# Substitutions in a minibinder against a CopG ribbon-helix-helix protein

The starting design is an 82-residue helical minibinder that lies across strands and neighboring loops of its target, a ribbon-helix-helix CopG domain-containing protein from an unclassified Clostridium. All structures and binding effects described here are computed, not measured.

Target sequence: MAYSDKIYKKEKLISRTFYIDEKLYLELERLSKEVYEASISKLMNVAIEELVEKEKIEVYENRNRTCVTRSILIRESLLKGLSELKIKYGLSISMLVNIAVKNEIMEEQK

Starting design: HPITRREFNRIFDEALDEEIGAFARRYGDEELTRRAREFIERNDAGNETRDVMGEQIDEETPEELREELREIIRQYIRNFLQ

A model of the two together, with the target as the first chain:
Amino acid sequence: MAYSDKIYKKEKLISRTFYIDEKLYLELERLSKEVYEASISKLMNVAIEELVEKEKIEVYENRNRTCVTRSILIRESLLKGLSELKIKYGLSISMLVNIAVKNEIMEEQK
Amino acid sequence: HPITRREFNRIFDEALDEEIGAFARRYGDEELTRRAREFIERNDAGNETRDVMGEQIDEETPEELREELREIIRQYIRNFLQ
């Protein structure tokens, strides 16, 4: 067992299914393949971490009727952070994830 | 000793074969088994896992990694069955 195993906790990864607004998902795919060469789950973990840290919650209505269902792999600590935000703001986990992704896409477009 | 990307992919594929084999034995349904494997491929589970684990991979032995990948694959299978 390496010393780093004793100093740094390994983080559990959880696979969870979410509804993601189709327009946001298509942009995630573009960023994943064309800009960063990073997986969808990696990009979503970055977005969720930012939301949990900054709590920039701007609720919006999804007027389009299309969403994509996707299983993604999330760090357990971030899923716990989302659960705390759910209780605090009275929003679903999926809505919070969509807000997180939207925030990052808006930031990327600046 | 660091696990290379090629070695990771081999271990993931072996873990996937093991879990899909167990699934096939449990359910005895070839079409359902094919759909389970297709679901895991459609969600890009191998690349997703490697990318999200990142540097954590470097702290694993191959055997430790295999067991973790089997658990992650089982989670994808549970999602498929829901």
């Amino acid at each position: 067992m390496a010393y780093s195993d004793k100093i740094y906790k390994k983080e559990k990864l959880i696979s969870r299914t979410f509804y993601i607004d189709e327009k946001l998902y298509l942009e995630l795919e573009r960023l994943s393949k064309e800009v960063y060469e990073a997986s969808i789950s990696k990009l979503m973990n970055v977005a969720i971490e930012e939301l949990v840290e900054k709590e920039k919650i701007e609720v919006y209505e999804n007027r389009n009727r299309t969403c994509v269902t996707r299983s993604i792999l999330i760090r357990e600590s971030l899923l716990k952070g989302l659960s705390e935000l759910k209780i605090k703001y009275g929003l679903s986990i999926s809505m919070l994830v969509n807000i997180a992704v939207k925030n990052e896409i808006m930031e990327e477009q600046k | 000793h660091p696990i290379t990307r090629r070695e990771f992919n081999r271990i993931f594929d072996e873990a996937l074969d093991e879990e899909i084999g167990a699934f096939a034995r449990r359910y005895g349904d070839e079409e359902l088994t094919r759909r389970a494997r297709e679901f895991i491929e459609r969600n890009d589970a191998g690349n997703e896992t490697r990318d999200v684990m990142g540097e954590q991979i470097d702290e694993e032995t191959p055997e430790e990694l295999r067991e973790e990948l089997r658990e992650i694959i089982r989670q994808y299978i549970r999602n498929f069955l829901q």

The binder's third helix sets E48 and D51 against the target's S39 to K42 stretch, while T49, V52 and M53 cover target L13 and L73. Its fifth helix follows the strands, with Q75 and N79 hydrogen bonding around target L13, S15 and S71. Binder N43 reaches target R70 and S71, and binder E60 pairs with target K10. Each mutant is compared with the working design, the best so far.

## E48T, D51N and E64K

This mutant ranks far lower than the starting design and has no reliable pose. The substitutions shorten binder E48, which pairs with target R70, neutralize D51 beside target K42, and reverse a charge near target K10. Losing acids on so basic a surface may be costly, but the effects cannot be separated.

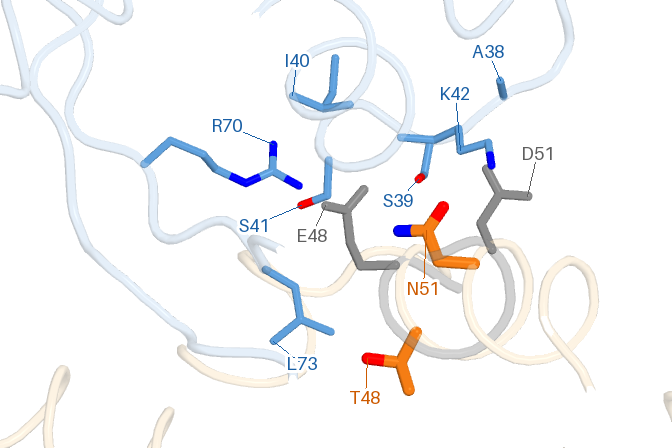
D51N and E48T, laid onto the earlier pose near target S39, S41, K42 and R70, with old side chains gray, new ones orange and target residues blue. Each close-up shows one of several predicted models, with close polar atoms joined by dashes; the text goes by what most predictions agree on, which may be fewer bonds.

## D51N, V52T and E64Y

Together these are predicted to be strongly deleterious, and the binder finds no dependable placement. Threonine brings a hydroxyl to where binder V52 rests on target L13, S41 and L73. D51N recurs and is a suspect, though it is never tested alone.

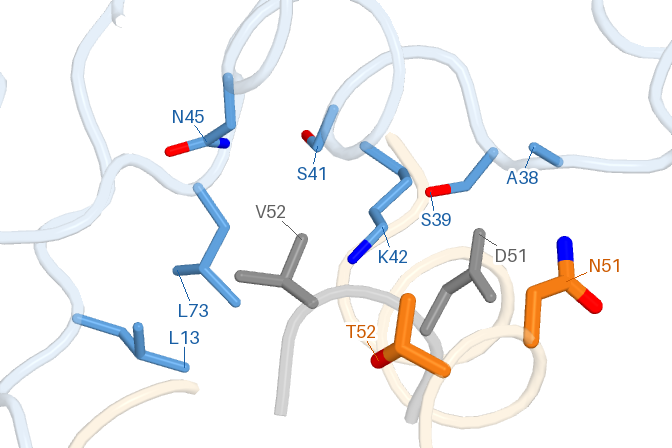
V52T and D51N, laid onto the earlier pose near target L13, S39, K42 and L73.

## D13Q, F23V and A24G

The combination is predicted to be neutral and is not kept. All three positions lie in the binder's first helix and make no lasting target contact before or after. A backbone hydrogen bond from binder V52 to target R75 disappears at no apparent cost.

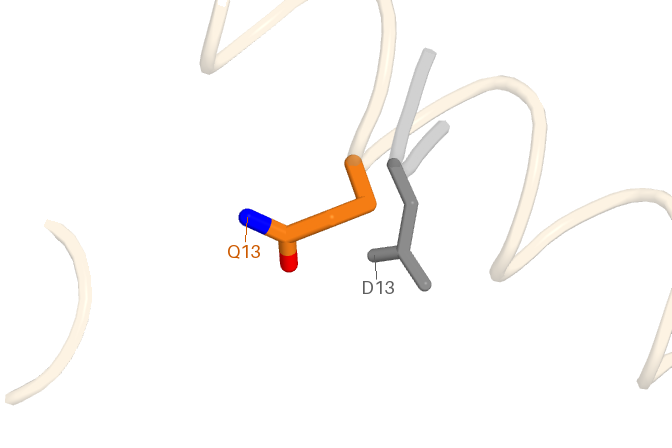
D13Q, with no target residue near enough to be drawn.

## E48A

E48A scores far above the starting design and becomes the working design. The glutamate had hydrogen bonded to target I40 and S41 and formed a salt bridge with R70, whereas alanine only grazes S39, S41 and L73. Binder N43 also gives up its bonds to target R70 and settles against S71.

The lost bonds do not explain the gain. Plausibly the site is tight, and burying a long, charged side chain there costs more than its bonds repay.

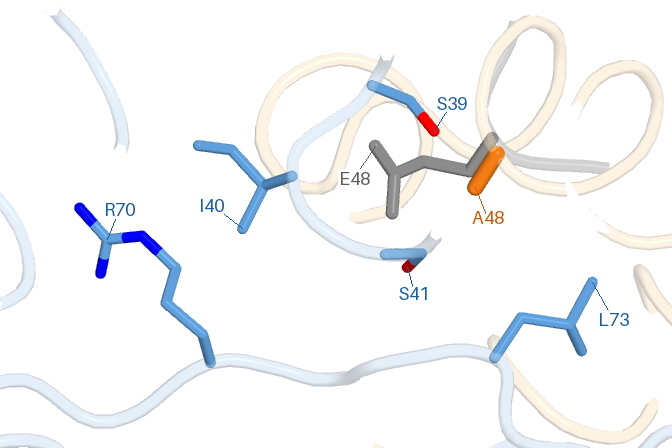
E48A beside target S39, I40, S41, R70 and L73.

## E59A, E60V and N79P

This mutant scores far below the working design, with no trustworthy pose. Binder E59 only brushes target Y8, but E60 supplies a salt bridge to target K10, and N79 bonds to target S15 and S71. Proline cannot replace that amide and may also distort the helix.

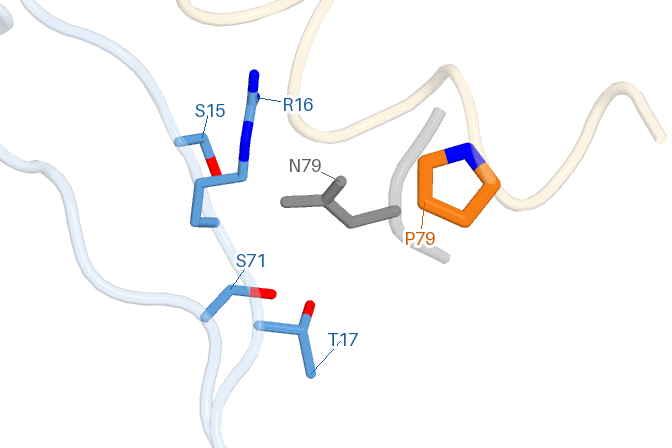
N79P near target S15, T17 and S71.

## F39L, N43S and I72M

These substitutions rank far lower, and the complex is no longer modelled reliably. Binder F39 and N43 both sit against target S71, while binder I72 covers target L13 and L73. Two side chains shrink and the third loses its branch, so a looser fit is plausible, with no single culprit established.

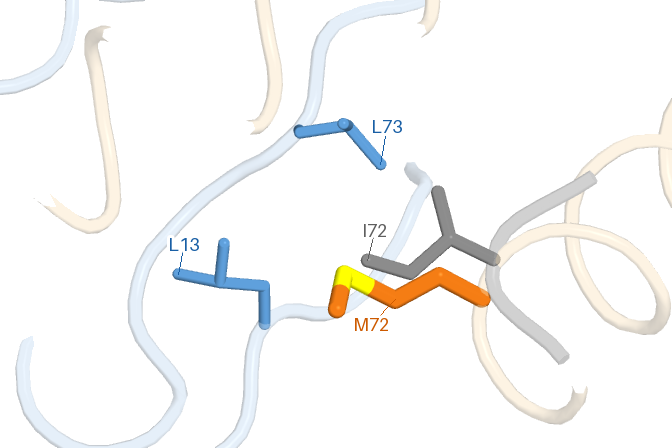
I72M beside target L13 and L73.

## H1N, N47R and I57L

The set is predicted to be beneficial, and all three substitutions join E48A in the working design. Binder positions 1 and 57 remain clear of the target. N47 only skims target S39, whereas the longer arginine lies along A38 and S39. That added coverage is the visible change, but no mutant isolates it.

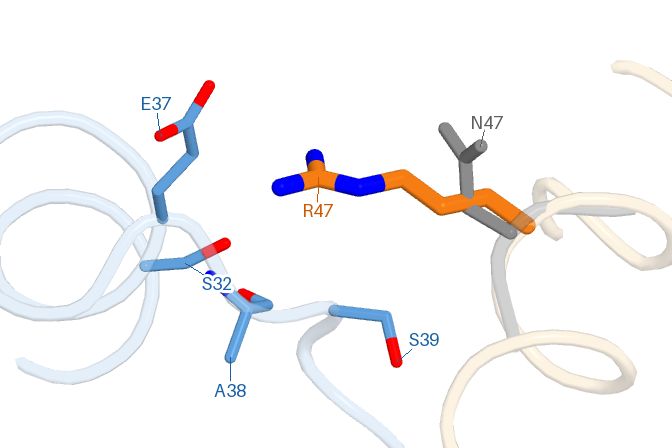
N47R near target E37, A38 and S39.

## E64K, E68A and Q75K

This combination scores far below the working design and yields no credible pose. It removes the salt bridge from binder E68 to target K10, places a lysine near that same K10, and replaces the binder Q75 amide that bonds to the target's L13 and S15 backbone. Each substitution makes the binder more positive, which probably suits this lysine-rich region poorly.

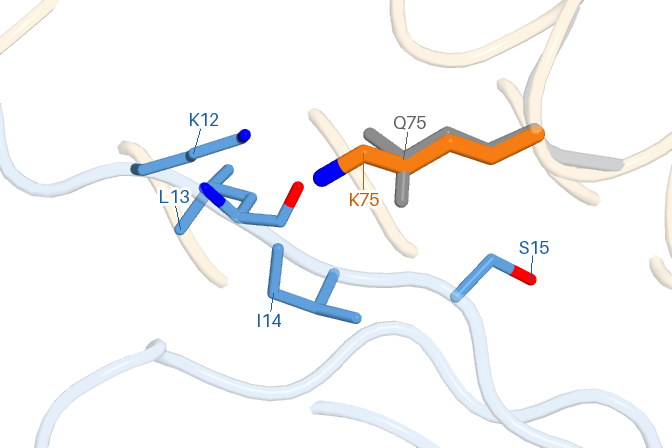
Q75K, laid onto the earlier pose near target K12, L13 and S15.

## R47K, E60R and N79Y

The predicted effect is strongly deleterious, leaving the binder's position uncertain. R47K keeps the charge beside target A38 and S39. E60R, however, turns the partner of target K10 into a like charge, and N79Y puts a large ring where a small amide meets target S15 and S71. Either could be responsible.

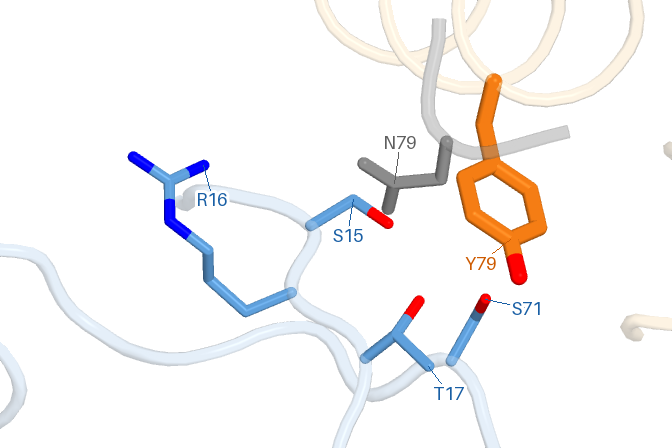
N79Y near target S15, T17 and S71.

## R42Y, R47Y and V52K

This mutant ranks far lower and has no well-defined pose. R42Y removes a like charge near target R70, which might be expected to help. Yet R47Y changes the contact with the target's A38 and S39 loop, and V52K puts a charge where valine nestles against target L13, S41 and N45. Burying that lysine is a plausible liability.

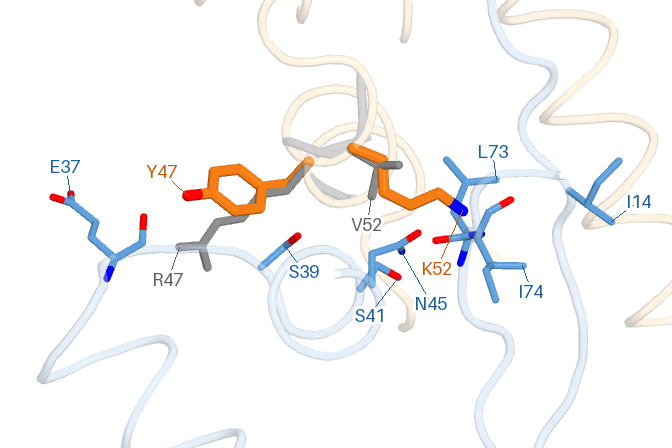
R47Y and V52K, laid onto the earlier pose near target E37, S39, S41 and N45.

## Q75R

On its own, Q75R is predicted to be strongly deleterious. The binder's arginine keeps the hydrogen bond to the target's L13 backbone but loses the one to S15, and it lies against the like charge of target K12. Binder N79 also loses its bond to the S15 backbone. A neutral amide seems better suited to this strand edge, consistent with the mutant containing Q75K.

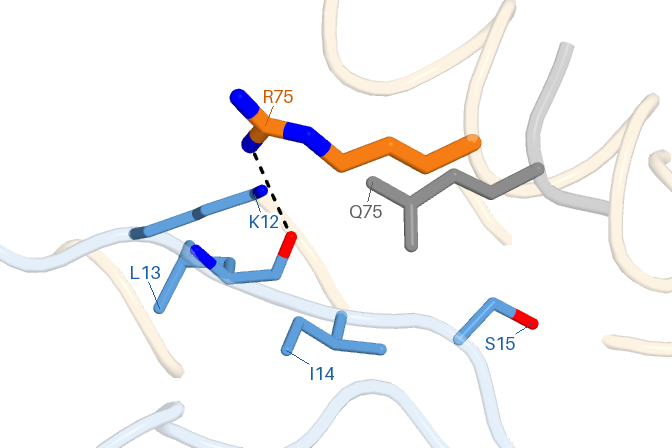
Q75R beside target K12, L13 and S15.

## N79L

N79L scores far below the working design. Leucine still touches target S15, but cannot make asparagine's hydrogen bonds to S15 and S71. Binder F39 and N43 also stop resting on target S71. Since the two side chains are similar in size, the site appears to need polar groups as well as shape.

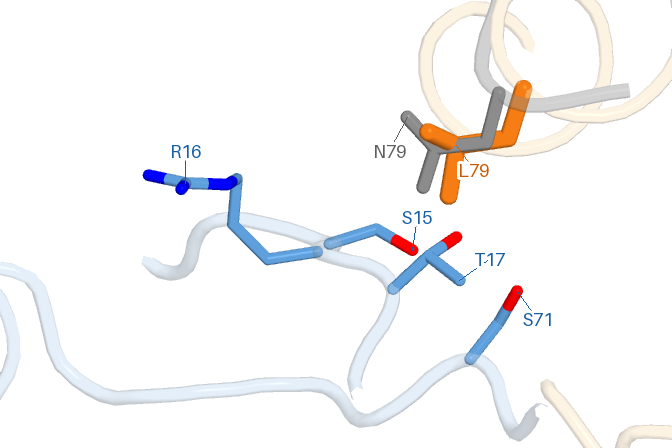
N79L beside target S15 and S71.

## I72A

With I72A the design ranks far lower, and no convincing pose remains. The binder's isoleucine spans target L13 and L73, and a methyl group probably leaves a gap over this hydrophobic patch.

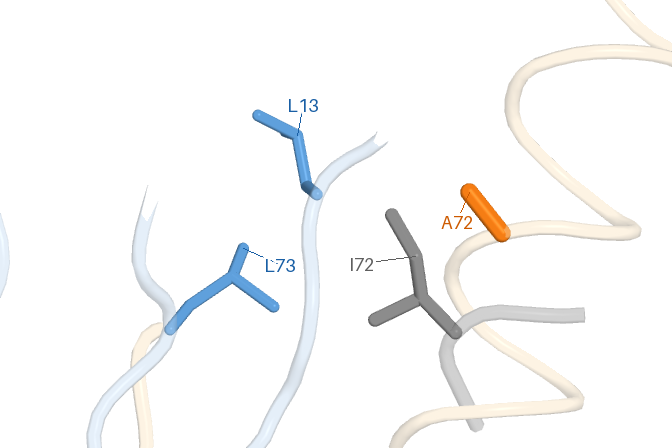
I72A, laid onto the earlier pose beside target L13 and L73.

## A48L

A48L is predicted to be strongly deleterious, with no settled pose. Alanine sits lightly against target S39, S41 and L73, and leucine adds bulk without charge. Alanine thus outranks both leucine and glutamate, and the threonine mutant also fared poorly, which suggests that space is limited here.

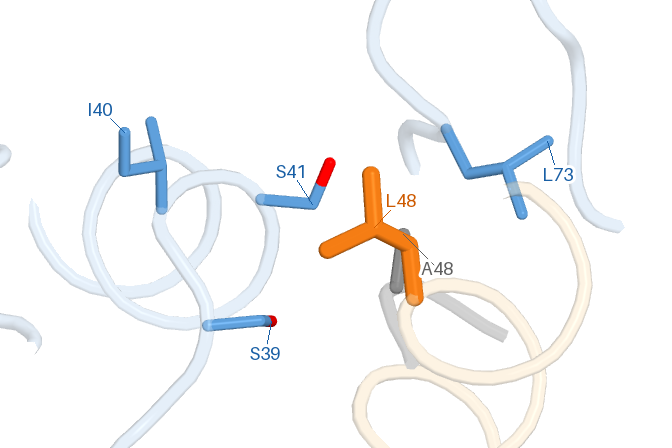
A48L near target S39, S41 and L73.

## M53Q

This substitution scores far below the working design. Glutamine keeps methionine's contact with target L13 and adds one with K10, while binder V52 gains contact with target R75. The contacts alone do not explain the drop, but a polar amide may be a poor cover for leucine.

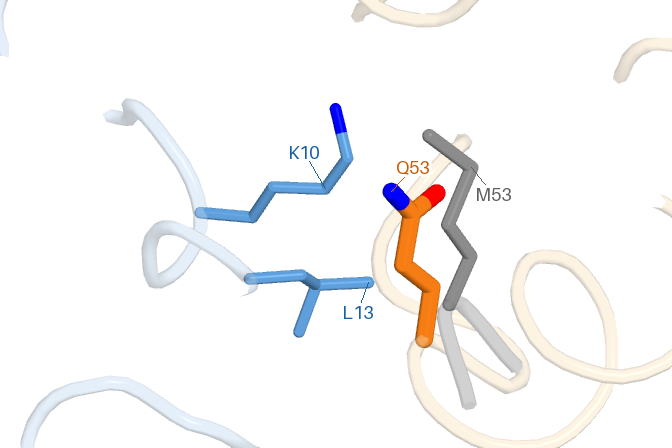
M53Q beside target K10 and L13.

## T49Y

T49Y ranks lower, though the loss is plain rather than large. Threonine touches target L73, and tyrosine extends to L13 as well. Binder N43 regains a hydrogen bond to target R70, but binder Q75 loses its bond to the target's L13 backbone. The ring may gain its extra contact by disturbing the fit along the strand.

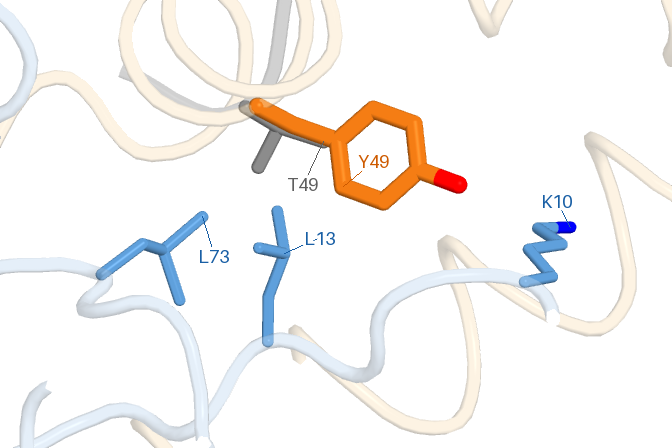
T49Y near target K10, L13 and L73.

## E60M, Y76F and N79S

Together these score far below the working design. Binder M60 loses the salt bridge to target K10, while F76 preserves tyrosine's packing on target S15 and S71. Binder S79 bonds to the side chain of target S15, but no longer to its backbone or to S71. The changes at 60 and 79 are the likelier causes, though neither is isolated.

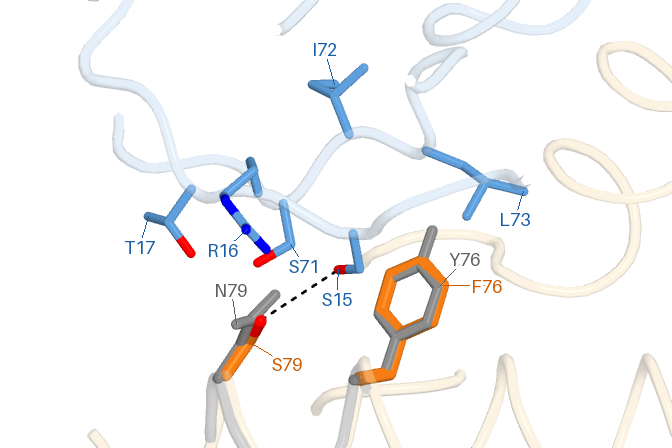
Y76F and N79S near target S15, S71 and L73.

## D51Y

D51Y is predicted to be strongly deleterious, and the binder cannot be placed with confidence. Aspartate bonds to the backbone and side chain of target S39 and lies against K42. A neutral ring is unlikely to reproduce that arrangement. Both mutants containing D51N also ranked far lower, consistent with a preference for a short acid.

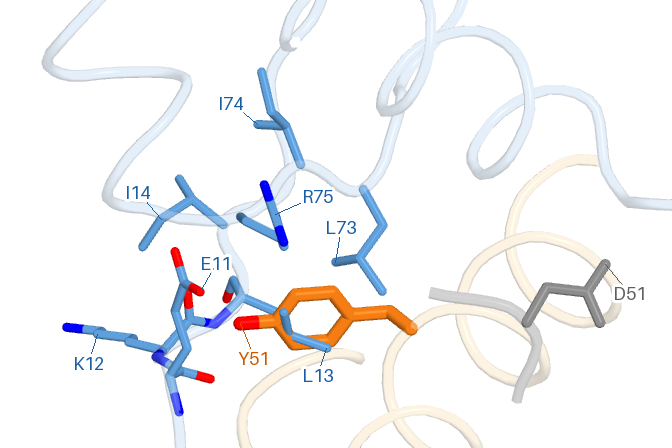
D51Y, laid onto the earlier pose near target K12, L13, L73 and R75.

## N43T

The N43T mutant ranks far lower. Asparagine lies against target S71 and bonds to its backbone, whereas threonine makes no lasting target contact. Binder F39 loses touch with S71 too. Threonine probably lacks the reach, as may the serine tried earlier.

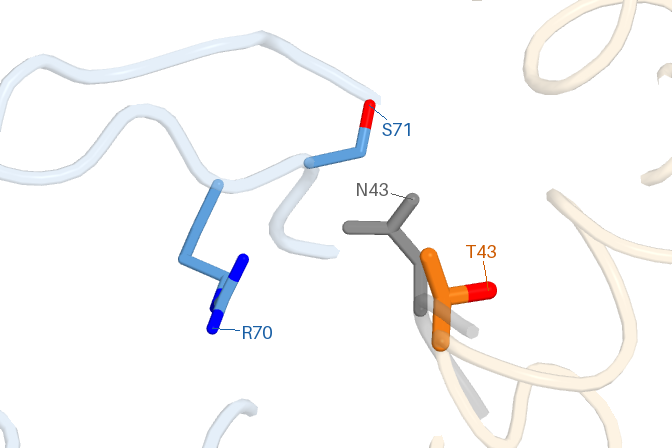
N43T near target R70 and S71.

## The final design and what the target favors

The best design carries H1N, N47R, E48A and I57L. It ranks far higher than the start, and its interface is predicted with confidence.

Final design: NPITRREFNRIFDEALDEEIGAFARRYGDEELTRRAREFIERNDAGRATRDVMGEQLDEETPEELREELREIIRQYIRNFLQ

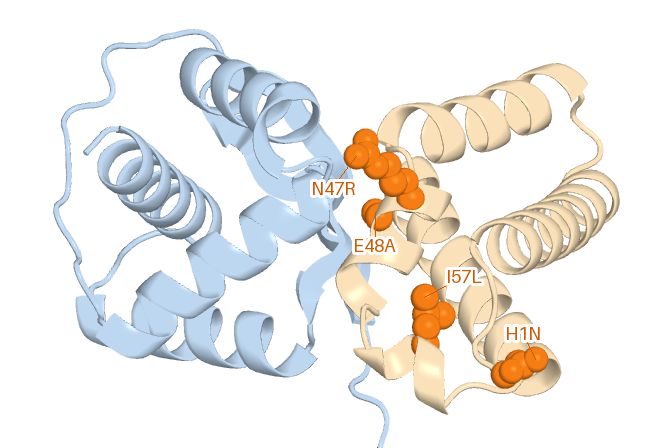
The final complex, with the target pale blue, the binder pale orange and side chains that differ from the start as orange spheres.

The predictions favor a hydrophobic cover over target L13 and L73, supplied by binder I72, M53 and V52, with a compact threonine at 49. Around it they favor neutral amides at binder 43, 75 and 79 that hydrogen bond to the target's strands at L13, S15 and S71, and aspartate at 51 against target S39 and K42. Binder 48 does best as alanine.

Arginine at binder 47 and acids at 60 and 68 facing target K10 are worth keeping, though their support comes only from combined substitutions. The predictions argue against bulk at 48, 49 or 51, shrinking 72, polar groups over target L13, replacing the strand-binding amides, and positive charge near target K10 and K12.